The surface this binder covers is a patchwork of loops, strands and helices, with a few exposed hydrophobic side chains among many charged ones. It belongs to a chorismate-utilising enzyme C-terminal domain-containing protein from an Acidobacteriota bacterium.

Target sequence: MRDFAFVQIAPGRVFVGWGPFEQLPFRRPERPAFYVTDFFLDDAHPWRHPVEWEELSIEELIRALPSAIRHPPSIEWDSPSIDEFAPLFQSAQDAMQRGDFTKIVPVIFEHGTLRHDGLLAHLLSQLTLLPPGLWAYGYAYKNHGLIGATPELLFRAEARAYRTMALAGTAVVARAEELLTDAKERREHRLVVDDIVRRLAPFGNIEVGPLGLLRLPAIAHLITPIFFAESGGNEKMSFAEMVRRLHPTAALGVSPRTPAGERWLREADRGVKRRTFGAPFGIEREDRTSLALVAIRNVQWQSDRVRVGSGAGLLAESRLEREFEEMRQKRDQVKALFGIEPARPAALVGQASFRSAS

The binder has 79 residues and meets this surface with two helices joined by a loop.

Starting sequence: MRRRRRRERERLRRAERELVRDAMDFLAQLLFQLKRMLESARSPKEAEKVVEAFIREAREFMRVFMKEMRKLMEEMRRR

Folding the sequences together gives this model.
């Protein structure tokens, strides 16, 4: 199988790059490149240059791969316990009590063991069923990769015009309309909007769009589109500069951004190792048009090991049990989206005595 | 012919500007990484590893940049 990477660029269409990829310190002129990095932006070589590239549908991408058996994978999941999360939660609470930050977003992973080959083809097939509002993205190398469907655009750029979004404030989809009038969720959302505006305002003109609602199959978010036009007298801001300026948003990292918050996140990561989870993931074309996504809602694998991550925004009033359950629900949604939920036990099919007595 | 050579020269000048821009952007990112990683280092040993990585990356950058710049300058000289 050839190595490849892809990013959805429009409904039903992906930009695909075929390997081998050249990793260079900086972009090569006259070529498109994928931007793939870690959450902390510590990767010195984030540009991945394909040897061939094309625009395909997901179905065409699947057909371009070697024939593989496409069946639901069998994964034995090993879910994290609340006892594993509790020390991290308490550490965050202690730091907030000291005033080190007001919000922080730790991440945990659920790990699984794959019983059979065919995960890649299966994950790609699930993207053909992708609901609106999600952006498909990923890469696959010889024995490892990442496939995701994220609701969050970090930015999209053409010339000096940029689009980004504030995506914060969440409810189950059945209660989506309540978000629009929920004063607490709106205040939290406004903080993210204001943070983005503050980061961009010195460099051009900003238009903040109307507050709206992004409905996904299981959850809904408050969303505010933000348009930025960079001033023409300055050197054009690069892809990487935009990444450094916007990432991580207050929805993914720490608020306010401080060295103490950065140290906390890095220390928390020593046991978790986010790597690409929550990091910018994108492309820049030959004409410098570009797209950067936030790499959440993904499935990662290495050989027979699989993992799914989730984060929770912690505030001073957060409760351990509630946040842990929310994180589990986020991972379960990813498993459902990609058809990798635990298999139902076949045992007890013939035992109906107590259920039938209802 | 003359019009074709002018277009080619313009392409080469654009490629040069893009290479310099991308090189400057890499240096900016490398310095950003150095600063953040040093601020987060927990020990002199950790800081030393950060500096060693920075030096390694700076050397590789110089090698690649000089190689690519020589290619462009050689091609421009033939015009």
């Amino acid at each position: 199988m050839r190595d490849f990477a892809f990013v959805q660029i429009a409904p039903g269409r992906v930009f695909v790059g075929w390997g081998p990829f050249e990793q260079l310190p900086f972009r090569r002129p006259e070529r498109p490149a994928f931007y793939v990095t870690d959450f902390f932006l510590d990767d010195a070589h984030p540009w991945r240059h394909p040897v061939e590239w094309e625009e395909l549908s997901i179905e065409e991408l699947i057909r371009a791969l070697p024939s593989a058996i496409r069946h639901p994978p069998s994964i034995e999941w090993d879910s994290p316990s609340i006892d594993e999360f509790a020390p991290l939660f308490q550490s965050a609470q202690d730091a907030m009590q000291r005033g080190d930050f007001t919000k922080i977003v730790p991440v945990i992973f659920e790990h699984g063991t794959l019983r059979h080959d065919g995960l890649l083809a299966h994950l790609l097939s699930q993207l053909t069923l992708l609901p609106p509002g999600l952006w498909a993205y990923g890469y696959a190398y010889k024995n490892h990769g990442l496939i995701g469907a994220t609701p969050e655009l970090l930015f999209r750029a053409e010339a000096r015009a940029y689009r980004t979004m504030a995506l914060a404030g969440t409810a189950v989809v059945a209660r989506a309309e309540e978000l629009l009038t929920d004063a607490k969720e709106r205040r939290e959302h406004r903080l993210v909007v204001d943070d983005i505006v503050r980061r961009l305002a010195p460099f051009g003109n900003i238009e903040v769009g109307p507050l709206g609602l992004l409905r996904l199959p299981a959850i809904a978010h408050l969303i505010t589109p933000i348009f930025f036009a960079e001033s023409g007298g300055n050197e054009k801001m690069s892809f990487a500069e935009m990444v450094r300026r916007l990432h991580p948003t207050a929805a993914l990292g720490v608020s306010p951004r401080t060295p103490a918050g950065e140290r906390w996140l890095r220390e928390a990561d020593r046991g978790v190792k986010r790597r690409t989870f929550g990091a910018p993931f994108g492309i820049e074309r030959e004409d410098r048009t570009s797209l950067a996504l936030v790499a959440i809602r993904n499935v990662q694998w290495q050989s027979d090991r699989v993992r799914v991550g989730s984060g929770a925004g912690l505030l001073a009033e957060s409760r351990l049990e509630r946040e842990f359950e929310e994180m589990r629900q986020k991972r379960d949604q990813v498993k459902a989206l990609f058809g990798i939920e635990p298999a139902r036990p076949a045992a007890l099919v013939g035992q109906a005595s107590f259920r039938s007595a209802s | 012919m003359r019009r074709r050579r002018r277009r080619e020269r313009e392409r080469l000048r654009r490629a040069e500007r893009e290479l310099v821009r991308d090189a400057m952007d890499f240096l900016a990112q490398l310095l950003f990484q150095l600063k953040r990683m040093l601020e987060s280092a927990r020990s002199p040993k950790e800081a030393e590893k950060v500096v060693e990585a920075f030096i390694r990356e700076a050397r590789e950058f110089m090698r690649v940049f000089m190689k690519e710049m020589r290619k462009l300058m050689e091609e421009m000289r033939r015009r």

All structures and outcomes here are computed, and none is measured. Each variant is built on the running best, initially the starting design, and compared with it.

## Variant 1

Weaker or stronger: the binder with Phe26 to Tyr and Ser40 to Thr?

Result: Stronger, by prediction. Both positions lie in the first helix. Tyr26 still rests against target Pro25, now touches target Phe26 too, and hydrogen-bonds to the backbone of target Ala44. Thr40, a methyl group larger, settles against target Glu262, Arg263 and Arg266, which serine only grazes. Either substitution could explain the gain, and both are carried forward.

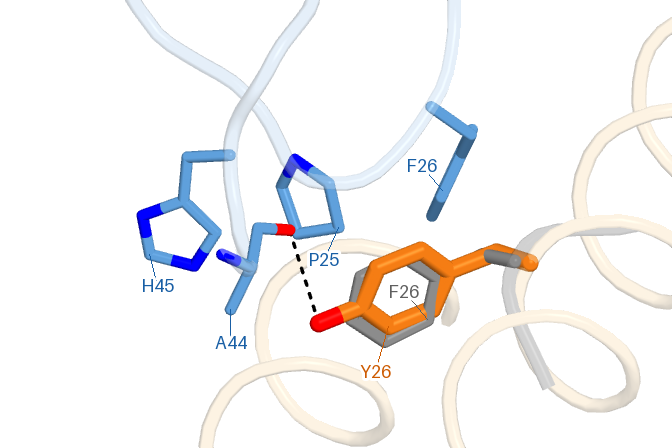
Binder Phe26 to Tyr, with the old side chain gray, the new one orange, and target Pro25, Phe26, Ala44 and His45 blue. In every panel, a dashed line is a polar contact in that particular model; the description keeps to bonds found in a majority of the models.

## Variant 2

Is the variant with Arg36 to His and Glu68 to Gln a weaker or stronger partner?

Result: Much weaker, the prediction suggests. In the running best, binder Arg36 pairs with target Glu262 and bonds to the backbone of target Phe40, while binder Glu68 pairs with target Arg28. Histidine probably lacks arginine's reach and charge, but the variant cannot be placed reliably, so the cause is uncertain. Neither substitution is kept.

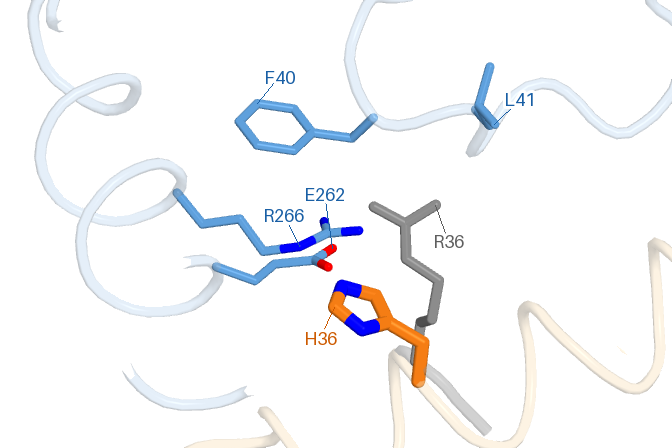
Binder Arg36 to His, laid onto the earlier pose beside target Phe40, Leu41, Glu262 and Arg266.

## Variant 3

Is binding preserved with Ala47 to Glu and Glu57 to Asp?

Result: No, predicted binding is greatly reduced. On the second helix, Glu57 lies against target Ala44 and hydrogen-bonds to target His45, whereas the shorter aspartate scarcely reaches Ala44. Lost reach may matter, though position 47, without any steady target contact, could act indirectly. Both are dropped.

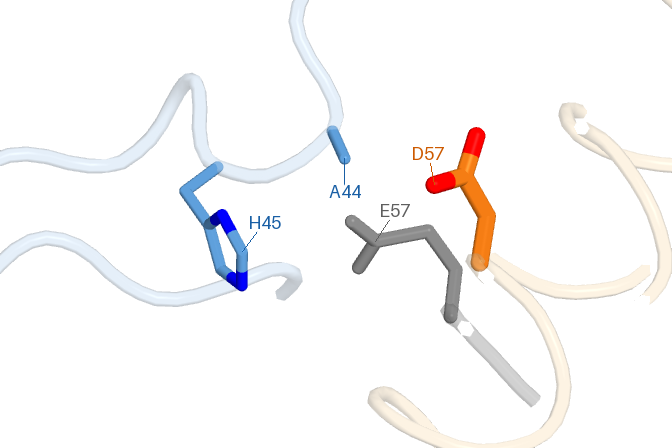
Binder Glu57 to Asp, with target Ala44 and His45.

## Variant 4

Would Ala28 to Val with Phe32 to Tyr be a favourable change?

Result: No, it is predicted to be strongly unfavourable. Binder Ala28 only brushes target Arg244, while binder Phe32 lies against that residue and target Leu41. An added hydroxyl may fit poorly there, but with no dependable pose the two effects cannot be separated. The running best stands.

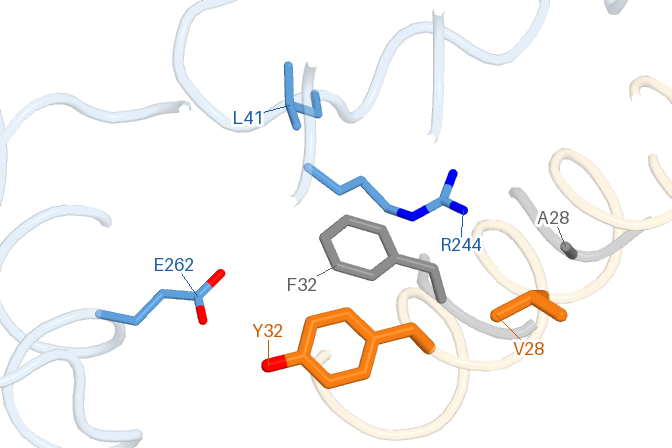
Binder Phe32 to Tyr and Ala28 to Val, with target Leu41, Arg244 and Glu262.

## Variant 5

Weaker or stronger: the binder with Arg3 to Pro, Gln33 to Ser and Ala47 to Glu?

Result: Far weaker, as modelled. Of the three original residues, only Gln33 steadily contacts the target, bonding to its backbone at Leu41 and Asp43. Serine is shorter, and proline can disturb a helix, but no reliable pose emerges to show what matters. All three are discarded.

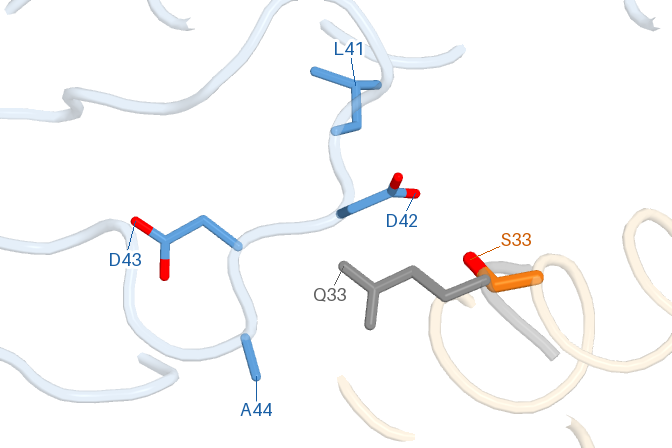
Binder Gln33 to Ser, with target Leu41, Asp42, Asp43 and Ala44.

## Variant 6

Do Phe32 to Tyr and Gln33 to Ser make a weaker or stronger partner?

Result: A far weaker one, by prediction. Binder Tyr32 loses phenylalanine's packing against target Leu41 and Arg244, and binder Ser33 only skims Leu41, without glutamine's backbone bonds. Loosening adjacent contacts together plausibly weakens the hold on this target loop. Neither is retained.

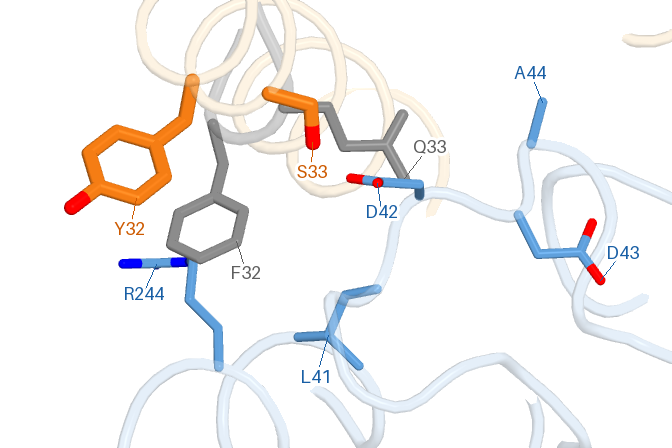
Binder Gln33 to Ser and Phe32 to Tyr, with target Leu41, Asp42, Asp43 and Arg244.

## Variant 7

Is binding preserved with Phe32 to Tyr, Arg42 to Asp and Glu57 to Asp?

Result: No, computed binding is reduced. In the binder's loop, reversing the charge at position 42 removes a salt bridge to target Glu267 without gaining one to nearby target Arg270. Binder Tyr32 again disengages, and binder Asp57 hardly reaches target Ala44. Any of these losses could contribute, and the running best is unchanged.

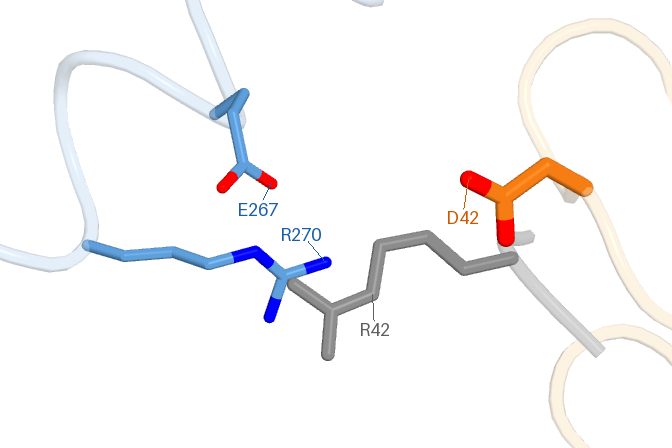
Binder Arg42 to Asp, with target Glu267 and Arg270.

## Variant 8

Could you say whether Arg21 to Lys, Ala23 to Phe and Phe61 to Asp are favourable together?

Result: They are predicted to be highly unfavourable. Binder Lys21 pairs with target Glu241, and binder Phe23 meets target Phe26. Binder Asp61 gives up that aromatic ring for target Pro25 and His45. The pose shifts, costing binder Tyr26 and Phe32 some contacts. Putting a charge into hydrophobic packing may outweigh the gains. None is kept.

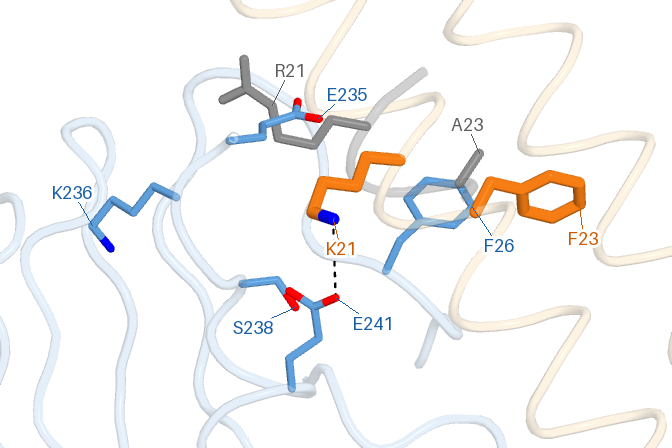
Binder Arg21 to Lys and Ala23 to Phe, with target Phe26, Glu235 and Glu241.

## Variant 9

Weaker or stronger: the binder with Gln33 to Ser and Ala53 to Lys?

Result: Neither, as predicted binding is about the same. Binder Ser33 hydrogen-bonds to target Asp42, and Lys53 reaches from the second helix to that residue's backbone. These bonds may offset the loss of glutamine's bonds to target Leu41 and Asp43. The pair is not carried forward here.

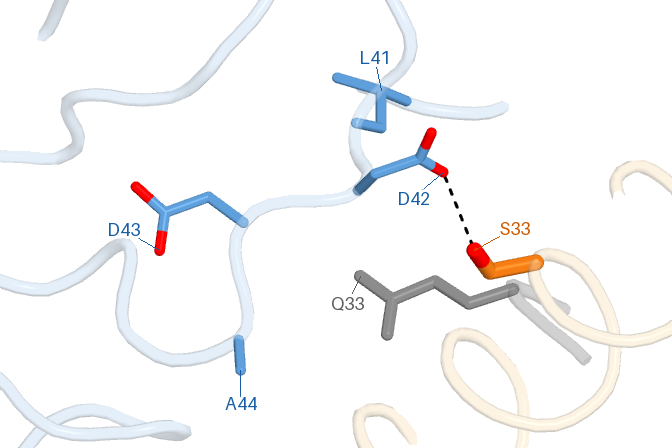
Binder Gln33 to Ser, beside target Leu41 through Ala44.

## Variant 10

Is the variant with Ala28 to Asp and Met37 to Gln a weaker or stronger partner?

Result: Stronger, it appears from the prediction. Binder Met37 merely rests on target Asp42, whereas glutamine hydrogen-bonds to it, plausibly a better match for an acidic residue. Binder Asp28 still only brushes target Arg244, although their opposite charges may help. Both substitutions enter the running best.

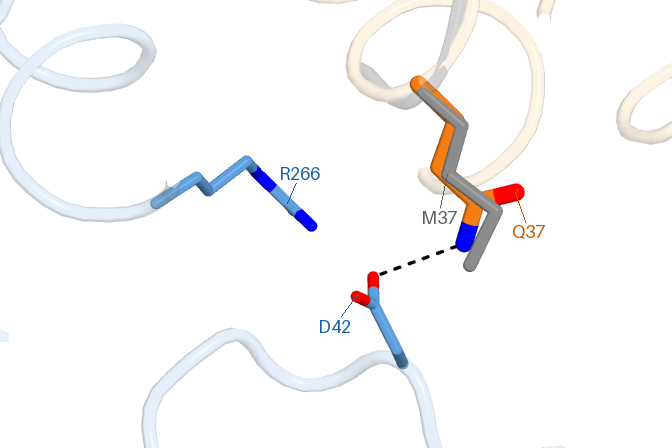
Binder Met37 to Gln, with target Asp42 and Arg266.

## Variant 11

Is binding preserved with Leu19 to Phe and Phe65 to Asp?

Result: No, modelled binding is reduced. These positions approach target Phe26 from different helices. Binder Phe19 keeps that contact but loses target Pro29, and binder Asp65 only grazes the ring. Aspartate again seems a poor replacement for an aromatic group here, though either substitution could be responsible. Both are dropped.

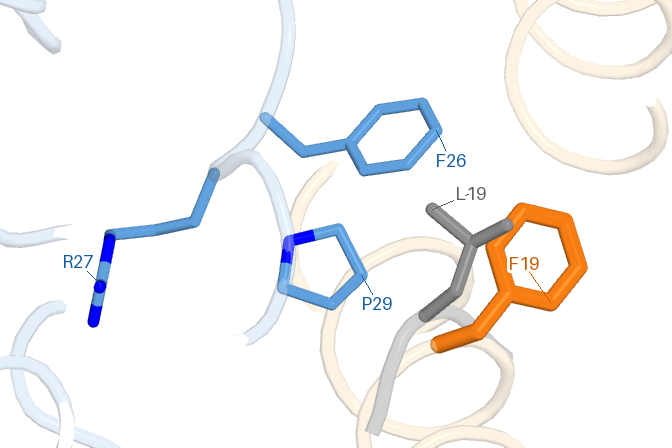
Binder Leu19 to Phe, with target Phe26, Arg27 and Pro29.

## Variant 12

Would you call Glu57 to Ser with Glu68 to Gln favourable?

Result: No, the prediction is unfavourable. Binder Ser57 loses the bond to target His45 and most of the contact with target Ala44. Binder Gln68 stays against target Arg28 but cannot form a salt bridge. Little seems to compensate for these losses, and the running best stands.

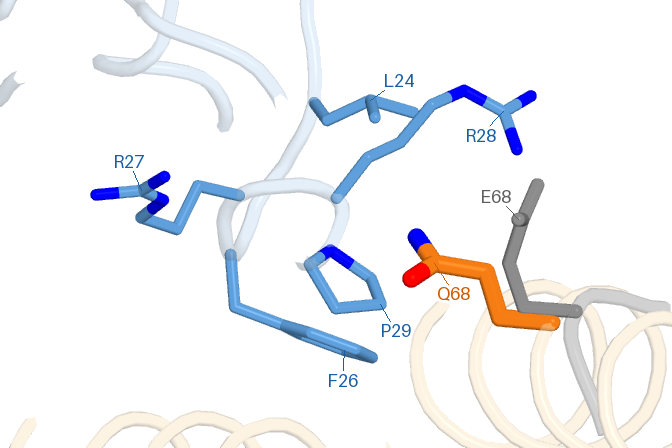
Binder Glu68 to Gln, with target Leu24, Phe26 and Arg28.

## Variant 13

Weaker or stronger: the binder with Gln33 to Ser, Ala53 to Lys and Glu68 to Tyr?

Result: Stronger, as computed. Binder Ser33 bonds to target Asp42, which binder Lys53 just brushes. Binder Tyr68 gives up the salt bridge but spreads across target Glu22, Leu24 and Arg28, hydrogen-bonding to Glu22. The other two substitutions are neutral together in variant 9, so tyrosine is the likeliest contributor, although that comparison uses an earlier running best. All three are kept.

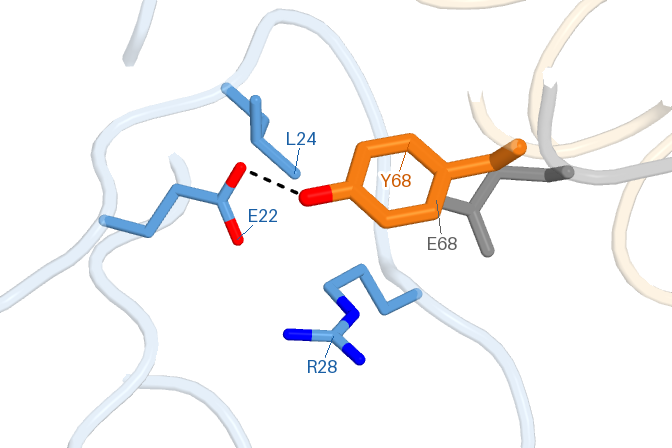
Binder Glu68 to Tyr, with target Glu22, Leu24 and Arg28.

## Variant 14

Is the Asp22 to Asn variant a weaker or stronger partner?

Result: Stronger, the prediction indicates. This first-helix residue trades a salt bridge with target Arg288 for a hydrogen bond to the backbone of target Arg27. Nearby, binder Glu18 gains a salt bridge with Arg27 and contact with target Pro29. The neutral amide may seat the helix better against this loop, and it is carried forward.

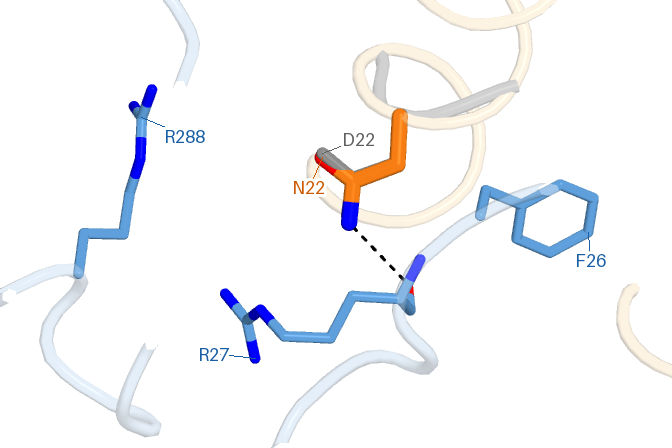
Binder Asp22 to Asn, with target Phe26, Arg27 and Arg288.

## Variant 15

Is binding preserved with Leu30 to Ala and Val50 to Ile?

Result: Yes, predicted binding is essentially preserved. Neither position steadily contacts the target before or after, which may explain the tolerance, despite small contact changes elsewhere. Neither substitution is adopted.

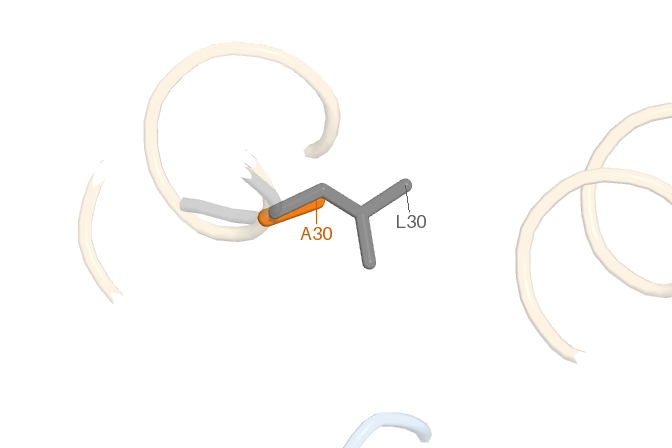
Binder Leu30 to Ala, with no target residue close enough to draw.

## What the target wants

The overall best is variant 14, predicted to bind far better than the start and with a confidently modelled interface. It carries Asp22 to Asn, Phe26 to Tyr, Ala28 to Asp, Gln33 to Ser, Met37 to Gln, Ser40 to Thr, Ala53 to Lys and Glu68 to Tyr.

Final sequence: MRRRRRRERERLRRAERELVRNAMDYLDQLLFSLKRQLETARSPKEAEKVVEKFIREAREFMRVFMKYMRKLMEEMRRR

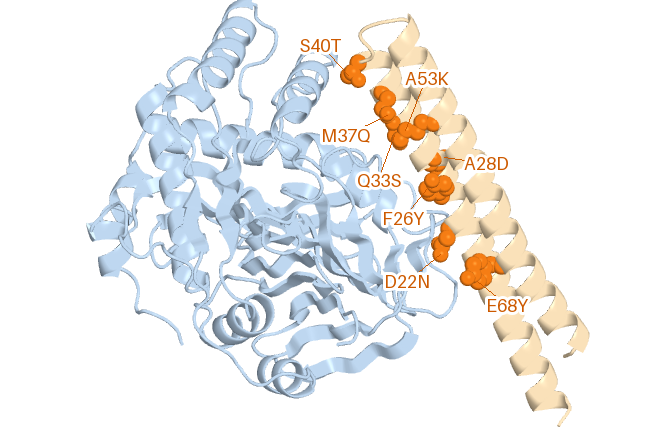
The final complex, with the target pale blue, the binder pale orange, and side chains that differ from the start as orange spheres.

The predictions favour hydrophobic cover over target Leu24, Pro25 and Phe26, supplied by binder Leu19, Phe61, Val64 and Phe65. Beside these, tyrosines at binder positions 26 and 68 combine packing with hydrogen bonds.

Along the target's loops, they favour neutral polar groups: binder Asn22 for the backbone of target Arg27, and binder Gln37 for target Asp42. Ser33 bonds there too, but fares acceptably only in variants that also carry Lys53. The best design retains binder Phe32 against target Leu41 and Arg244, and the long Glu57 against target Ala44. Binder Thr40 packs against a target helix, while binder Asp25, Arg36, Arg42 and Glu46 meet opposite charges.

The predictions discourage tyrosine at binder position 32, aspartate at 61 or 65, shorter side chains at 57, glutamine at 68, glutamate at 47, and loss of arginine at 36 or 42. Each appears only alongside other substitutions, so these cautions remain inferences.